Side-chain swaps in a minibinder against Mini-ribonuclease 3

This site on Mini-ribonuclease 3 from Eubacteriales asks a binder to cover a broad stretch of aliphatic and aromatic side chains while accommodating the charged groups and loop backbone around them. The starting design is a 71-residue minibinder that lays two helices across this surface. All structures and outcomes here are computed predictions, and none has been measured.

Target sequence: MKEIEMRMFNPALLAYIGDAVYELFIRTYLIGEGCLVAGELHKRAIGFVEAKSQARIVEKIFGLLTNEEKLVVKRGRNTKTSNTPKNAKIIEYKYATGFESLIGYLYLNNQIERLIEILKIIPTLYGMLYNKIQDI

Starting binder sequence: SEEDEKILKKLTQVNKAAAKKLNKALAKGIRSQAAAKGLSPEIIKEIIDAAKEGKKKLLALFTHMVYLMKQ

Backbone model:
């Protein structure tokens, strides 16, 4: 698969795949933290995967992205929607779509090492944003 | 240790469930969207095959990450 073709792939498809990949990562991370009870695992995973958190995360990591990765995020943020609410939730949804598009892109374009590099910083970043993880 | 064994067992369960979920997302999402964009069936198959190979690598790396977290 050529890299240019994957970049031009529909952002909604990329986000759809990225959602699944990201959820897998988060659940794996939480299990590694010792979260073995299914209900608690589900509950904690929601905090990571909700649009609000994804939007804040992608905003914080944007400067670490390559120009190509930034273009993928921007295309995902510009995904067309038939709903146009006048509140901050639409902006969060668009940014979250950009975040998931990036993950889907890296995965489908076989950039797995780069994908892991980005994913591994997210638990620490999430804790800093919400003060749930150790300050130290 | 006993804690490590519990974590590895749970991770195996999650990997199986996640692989099934990701396969569903790949089958549904790629086929419908790629076809709508006019991609040939051969190119669609290449995308699916690449995604399956990437999934194997992803799961292996995620498992290794958990192993390192417990060292």
């Amino acid at each position: 698969m050529k890299e240019i073709e994957m970049r031009m792939f529909n952002p909604a498809l990329l986000a759809y795949i990225g959602d699944a990949v990201y959820e897998l990562f988060i659940r794996t991370y939480l299990i590694g933290e010792g979260c073995l009870v299914a209900g608690e695992l589900h509950k904690r995973a929601i905090g990571f995967v909700e649009a609000k958190s994804q939007a804040r995360i992608v905003e914080k990591i944007f400067g670490l992205l390559t120009n190509e990765e930034k273009l993928v995020v921007k295309r995902g943020r510009n995904t067309k929607t038939s709903n146009t609410p006048k509140n901050a939730k639409i902006i969060e949804y668009k940014y979250a779509t950009g975040f998931e598009s990036l993950i889907g892109y890296l995965y489908l374009n076989n950039q797995i090492e780069r994908l892991i590099e980005i994913l591994k910083i997210i638990p620490t970043l999430y804790g800093m944003l919400y003060n749930k993880i150790q300050d130290i | 240790s006993e804690e490590d064994e519990k974590i590895l067992k749970k991770l195996t369960q999650v990997n199986k469930a996640a692989a099934k979920k990701l396969n569903k997302a790949l089958a549904k999402g790629i086929r419908s969207q790629a076809a709508a964009k006019g991609l040939s069936p051969e190119i669609i198959k290449e995308i699916i095959d690449a995604a399956k190979e990437g999934k194997k690598k992803l799961l292996a790396l995620f498992t290794h990450m958990v192993y390192l977290m417990k060292q």

Each variant is built on the best design so far, the current lead, and compared with it.

The swap p.Lys55Arg is predicted to bind far worse than the starting design. In binder helix 2, Lys55 rests against the target's Tyr107 and hydrogen bonds to it through its own backbone. Arginine keeps the charge, yet the variant has no reliably placed complex. Its broader guanidinium group may fit poorly beside the ring.

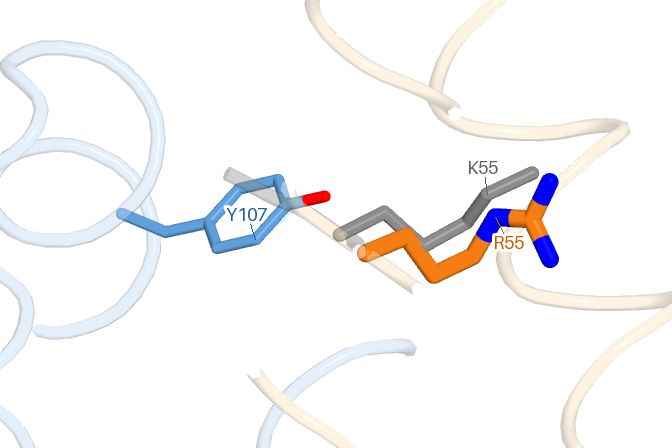
The site of p.Lys55Arg, with the old side chain in gray, the new one in orange and target Tyr107 in blue. Dashes in these pictures mark polar contacts in a single prediction; some don't hold up in repeat predictions, and the text doesn't count them.

In helix 1, p.Leu26Phe is expected to reduce affinity. Binder Leu26 sits against target Ile17 and Tyr107. The phenylalanine variant cannot be positioned with confidence, so crowding by the larger, rigid ring is only a possible explanation. Leucine stays.

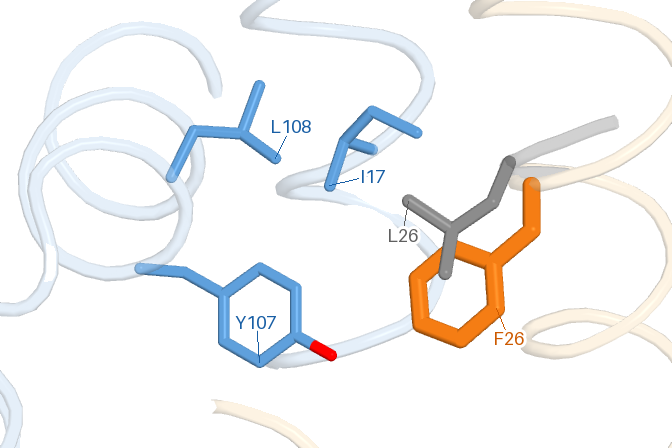
The swap p.Leu26Phe beside target Ile17, Tyr107 and Leu108.

With p.Lys55Pro, the modelled interaction gets much weaker. No dependable arrangement remains in which to follow the packing and backbone hydrogen bond to target Tyr107. Proline lacks an amide hydrogen and tends to bend helices, which could disturb this part of helix 2.

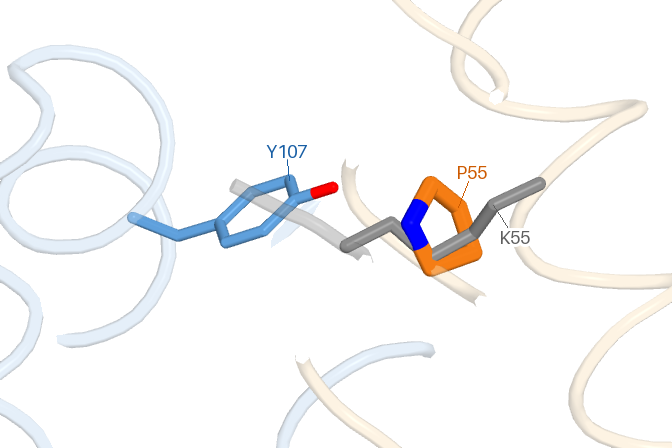
The swap p.Lys55Pro next to target Tyr107.

The variant p.Gln33Glu is predicted to bind far better and becomes the current lead. In helix 1, Gln33 lay against target Leu13, whereas glutamate meets target Phe9 and hydrogen bonds to the backbone of target Asn10. A carboxylate is a good acceptor for a backbone NH, so it plausibly anchors this loop. Elsewhere, binder Ala25 gains target Ile17, binder Lys28 gains target Tyr16, and binder Ile47 shifts from target Met1 to Met6.

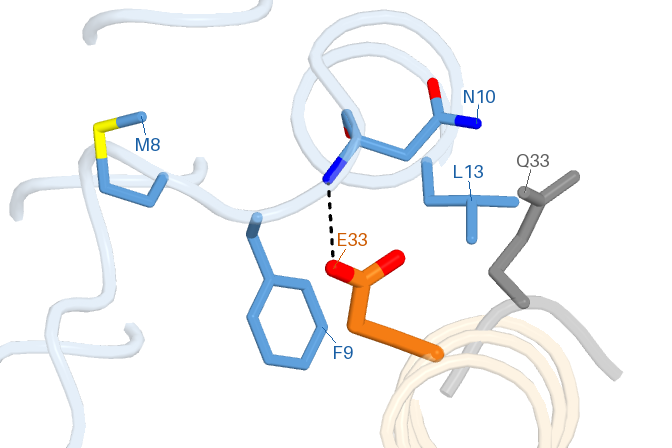
The swap p.Gln33Glu among target Met8, Phe9, Asn10 and Leu13.

Together, p.Leu58Met and p.Val66Gln are predicted to be severely damaging. In the lead's helix 2, Leu58 contacts target Tyr107, and Val66 covers target Thr28 and Gly32. The variant yields no trustworthy binding geometry. A more flexible chain at one site or a polar amide at the other could spoil the fit, but their effects cannot be separated.

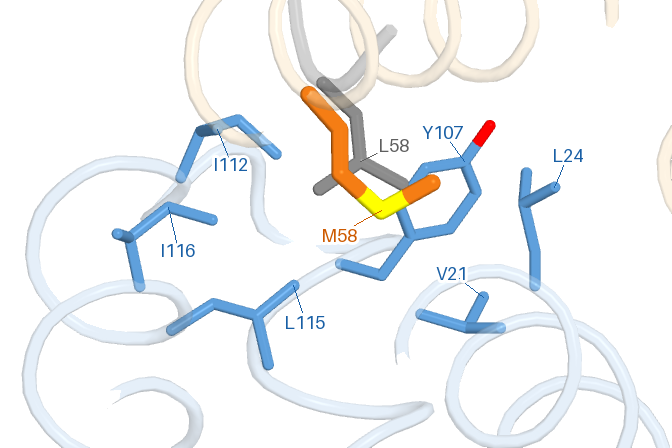
The swap p.Leu58Met with target Val21, Leu24, Tyr107, Ile112, Leu115 and Ile116.

The helix 1 swap p.Val14Glu is expected to reduce affinity sharply. Valine touched target Ile31. Glutamate keeps that contact, reaches target Leu41 and forms a salt bridge with target Arg27. However, binder Lys55 loses its backbone hydrogen bond to target Tyr107, and binder Met65 leaves target Tyr29. The new ion pair may not repay those losses and the cost of partly burying a charge.

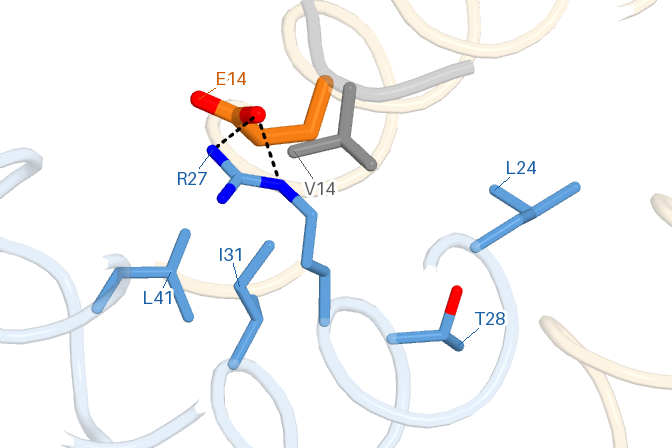
The swap p.Val14Glu near target Leu24, Arg27, Thr28, Ile31 and Leu41.

Combining p.Phe62Ile and p.Met65Ser in helix 2 makes the modelled interaction far weaker. Binder Phe62 spans target Leu24, Phe25, Thr28, Ile116 and Leu119, and isoleucine no longer reaches the last of these. Serine gives up methionine's packing against target Phe25 and Tyr29, only grazing target Ile116 and Lys120. Some contacts appear elsewhere, but binder Val66 and Met69 both leave target Gly32. Reduced nonpolar coverage is a likely cause, though neither swap can be blamed alone.

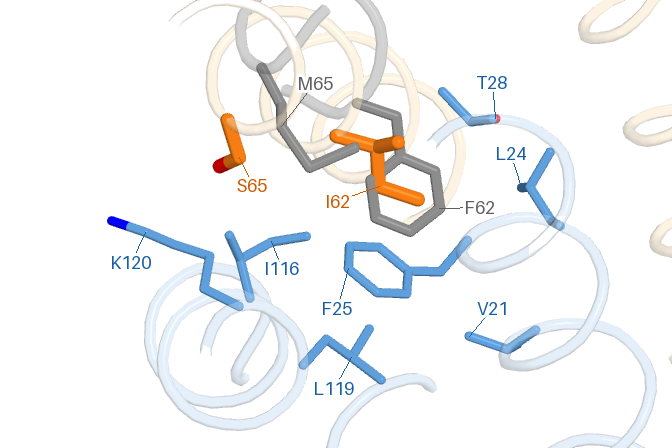
The swaps p.Phe62Ile and p.Met65Ser facing target Val21, Leu24, Phe25, Thr28, Ile116, Leu119 and Lys120.

A variant carrying p.Lys37Leu is predicted to bind much worse. Late in helix 1, lysine only brushed target Met8, while leucine settles against target Phe9. Binder Glu33 moves from that ring to target Leu13, binder Ile30 replaces Leu26 on target Ile17, and binder Lys28 loses target Tyr16. The added hydrophobic contact seems to come at the expense of the neighbouring arrangement.

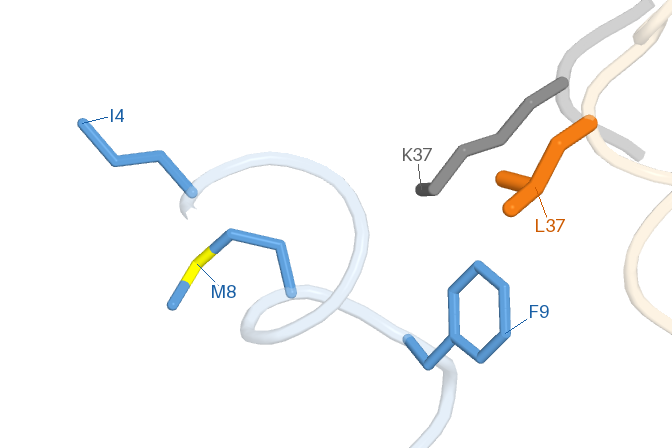
The swap p.Lys37Leu alongside target Ile4, Met8 and Phe9.

The pair p.Leu39Ile and p.Lys52Arg is expected to reduce affinity greatly. Binder position 39, in the loop, touches target Ile4 with either side chain, and position 52 in helix 2 has no lasting target contact before or after. Binder Glu33 gains target Leu13, while the hydrogen bond from the binder's Lys55 backbone to target Tyr107 disappears. That loss may matter, but contacts at the swapped sites do not explain the result.

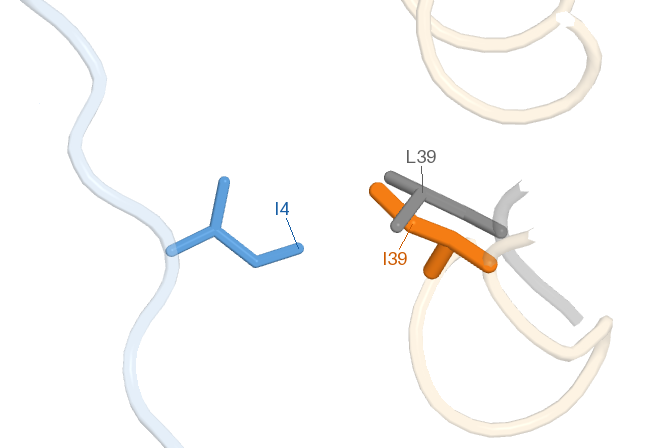
The swap p.Leu39Ile beside target Ile4.

With p.Leu61Glu and p.Lys70Arg in helix 2, the modelled interaction gets stronger, and both swaps join the current lead. Glutamate lies against target Ile116, as leucine did. Arginine turns a glancing contact with target Gly32 into a hydrogen bond to its backbone, which may secure the end of the binder helix, although neither swap is tested alone. Binder Ile7, Glu33 and Leu58 gain target Ile31, Leu13 and Leu115, respectively. Binder Lys57 loses its salt bridge to target Glu113, and binder Val66 leaves target Thr28.

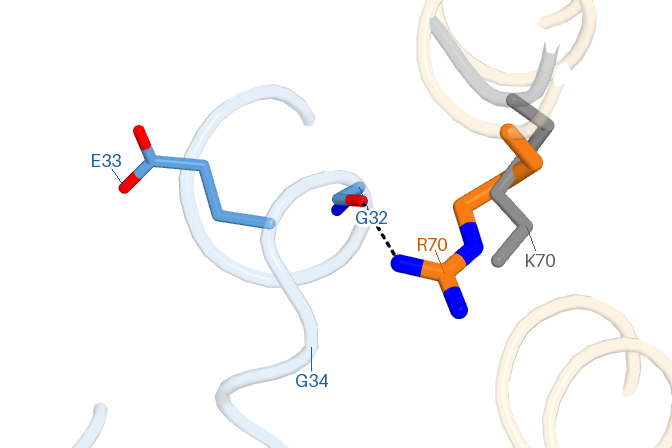
The swap p.Lys70Arg near target Gly32, Glu33 and Gly34.

The swap p.Gly29Val is predicted to be advantageous and is carried forward. Glycine in helix 1 scarcely reached target Leu13, whereas valine engages target Phe9, Leu13 and Ile17, probably filling a hydrophobic gap. Binder Val66 regains target Thr28, although packing is lost between binder Ile47 and target Ile4 and between binder Lys55 and target Tyr107.

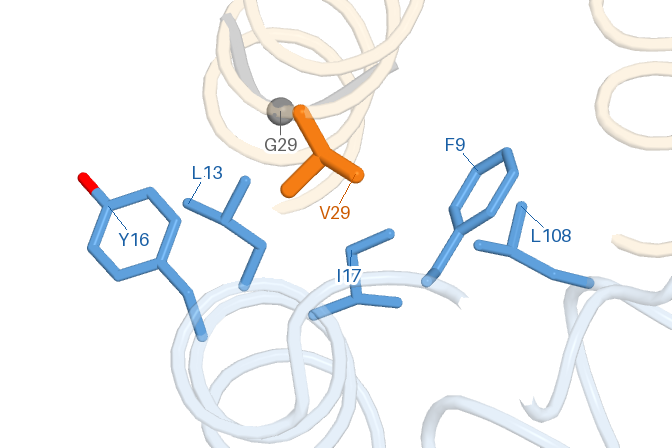
The swap p.Gly29Val among target Phe9, Leu13, Tyr16, Ile17 and Leu108.

In helix 2, p.Leu58Asn is predicted to be highly damaging. The lead's Leu58 nestles among target Val21, Tyr107, Leu115 and Ile116, and the asparagine variant has no credible placement. A short polar amide would probably shed water here without finding suitable partners. The earlier methionine variant is also consistent with a preference for leucine, though it carried a second swap.

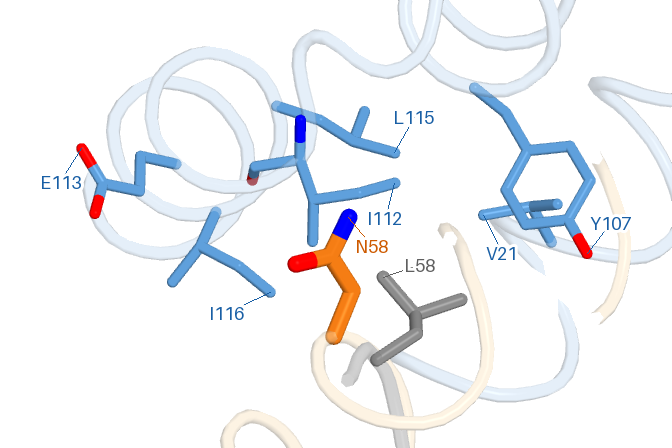
The swap p.Leu58Asn, overlaid on the earlier design's pose, with target Val21, Tyr107, Ile112, Glu113, Leu115 and Ile116.

The variant p.Ala18Gly is expected to enhance affinity and becomes the current lead. Alanine in helix 1 rested on target Leu24, which glycine hardly touches, and no other contacts change. Removing the methyl group might let the helix settle more comfortably, but the contacts do not account for the gain.

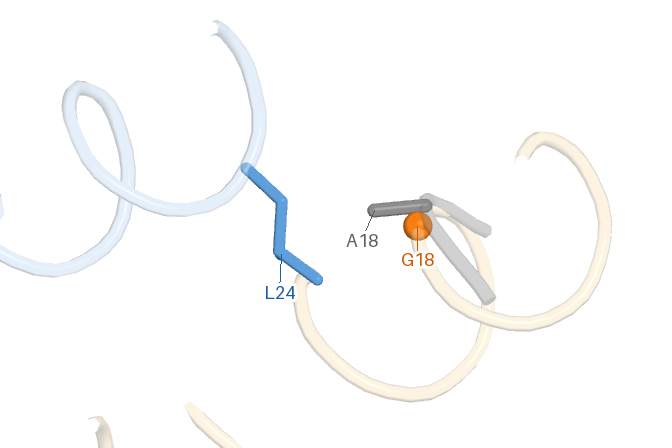
The swap p.Ala18Gly opposite target Leu24.

With p.Ile7Tyr, predicted binding is about the same, so the lead keeps isoleucine. Early in helix 1, Ile7 touches target Leu36, and tyrosine extends this to target Ile31 and Gly34. Binder Val29 picks up target Phe9, while binder Phe62 loses target Ile116. Extra coverage at this edge appears to bring no net benefit.

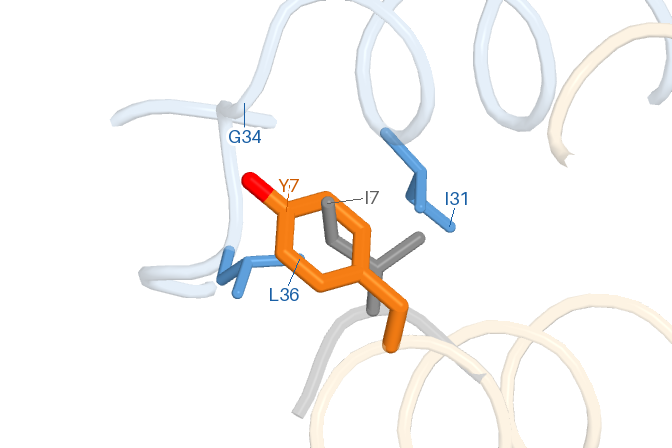
The swap p.Ile7Tyr beside target Ile31, Gly34 and Leu36.

The helix 2 swap p.Lys57Ile is predicted to be tolerated, with no clear gain, and is not kept. In the current lead, Lys57 lies against target Ile112 and Glu113 and again forms a salt bridge with the latter. Isoleucine retains only target Ile112, which binder Leu58 now also touches, while binder Phe62 loses target Ile116. The ion pair seems dispensable, perhaps because water competes for both charges.

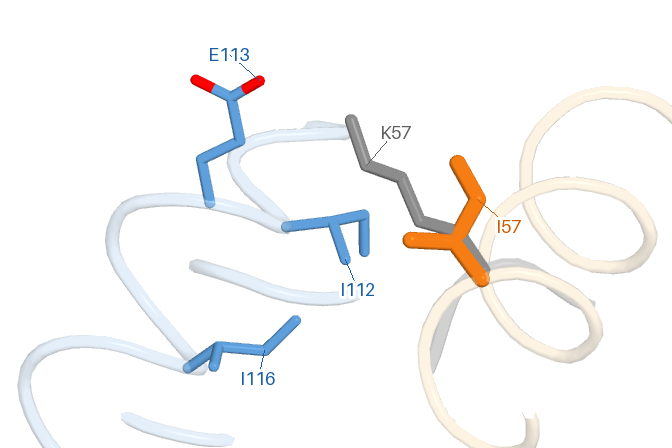
The swap p.Lys57Ile with target Ile112, Glu113 and Ile116.

After p.Lys21Gly, the modelled interaction is essentially unchanged, and the lead stands. In helix 1, Lys21 forms salt bridges with target Asp19 and Glu23 and touches target Ala20. Glycine keeps none of this. Binder Ile7, Val29 and Ser32 gain target Gly34, Phe9 and Leu13, respectively, while binder Leu58 loses target Ile116. The salt bridges may contribute little, or these shifts may compensate.

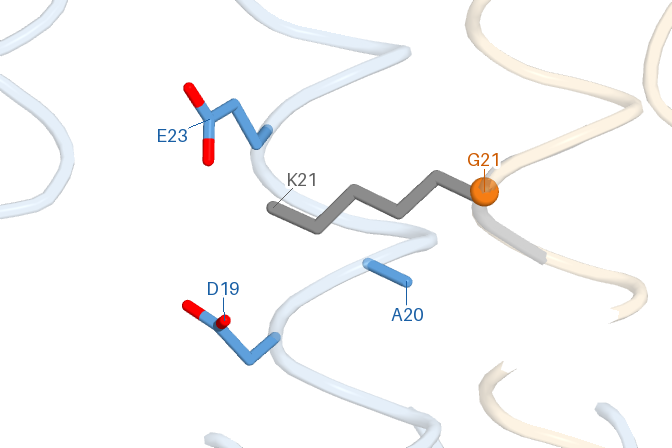
The swap p.Lys21Gly facing target Asp19, Ala20 and Glu23.

At the same position, p.Lys21Arg is expected to leave affinity about level and is not adopted. Arginine preserves the salt bridges to target Asp19 and Glu23 and lies against target Asp19 and Ala20, while binder Glu46 loses its packing against target Met1. Since lysine, arginine and glycine fare alike, this acidic patch probably does little to hold the complex together.

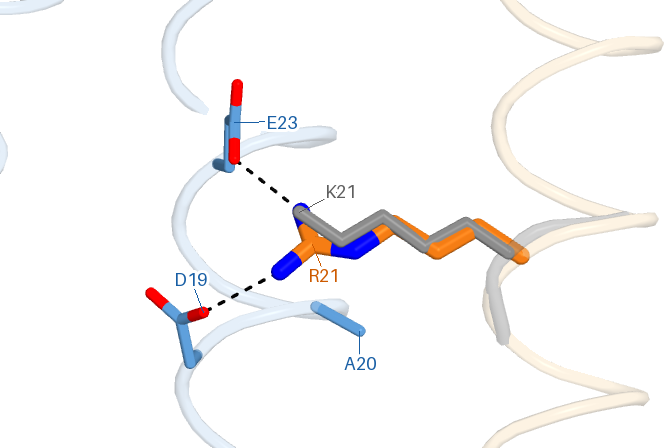
The swap p.Lys21Arg facing target Asp19, Ala20 and Glu23.

The best design overall carries p.Ala18Gly, p.Gly29Val, p.Gln33Glu, p.Leu61Glu and p.Lys70Arg. It is predicted to bind far better than the starting design, and its interface is modelled with confidence.

Final binder sequence: SEEDEKILKKLTQVNKAGAKKLNKALAKVIRSEAAAKGLSPEIIKEIIDAAKEGKKKLLAEFTHMVYLMRQ

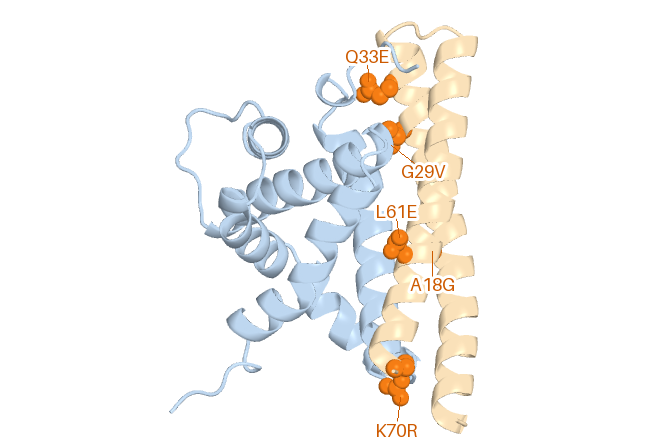
The whole final complex, with the target in pale blue, the binder in pale orange and side chains that differ from the start as orange spheres.

For this target, the predictions favor a closely fitted nonpolar core with hydrogen bonds to the target's backbone at its margins. On binder helix 1, that means leucine at 26 against target Ile17 and Tyr107, a compact hydrophobe such as valine at 29 against target Leu13 and Ile17, and glycine over alanine at 18. Glutamate at binder position 33, reaching the backbone of target Asn10, gives the largest predicted gain.

On helix 2, the predictions favor leucine at 58 and lysine at 55, with the backbone hydrogen bond to target Tyr107 intact. Paired swaps give less direct support for large hydrophobes at binder positions 62 and 65, valine at 66, and glutamate at 61 together with arginine at 70, which bonds to the backbone of target Gly32. Binder positions 7, 21 and 57 look permissive for the residues tried.

The predictions argue against giving the binder a carboxylate at 14, phenylalanine at 26, leucine at 37, arginine or proline at 55, a polar amide at 58, or isoleucine at 39 combined with arginine at 52. They also suggest that a new salt bridge or hydrophobic contact is best judged alongside whatever it displaces.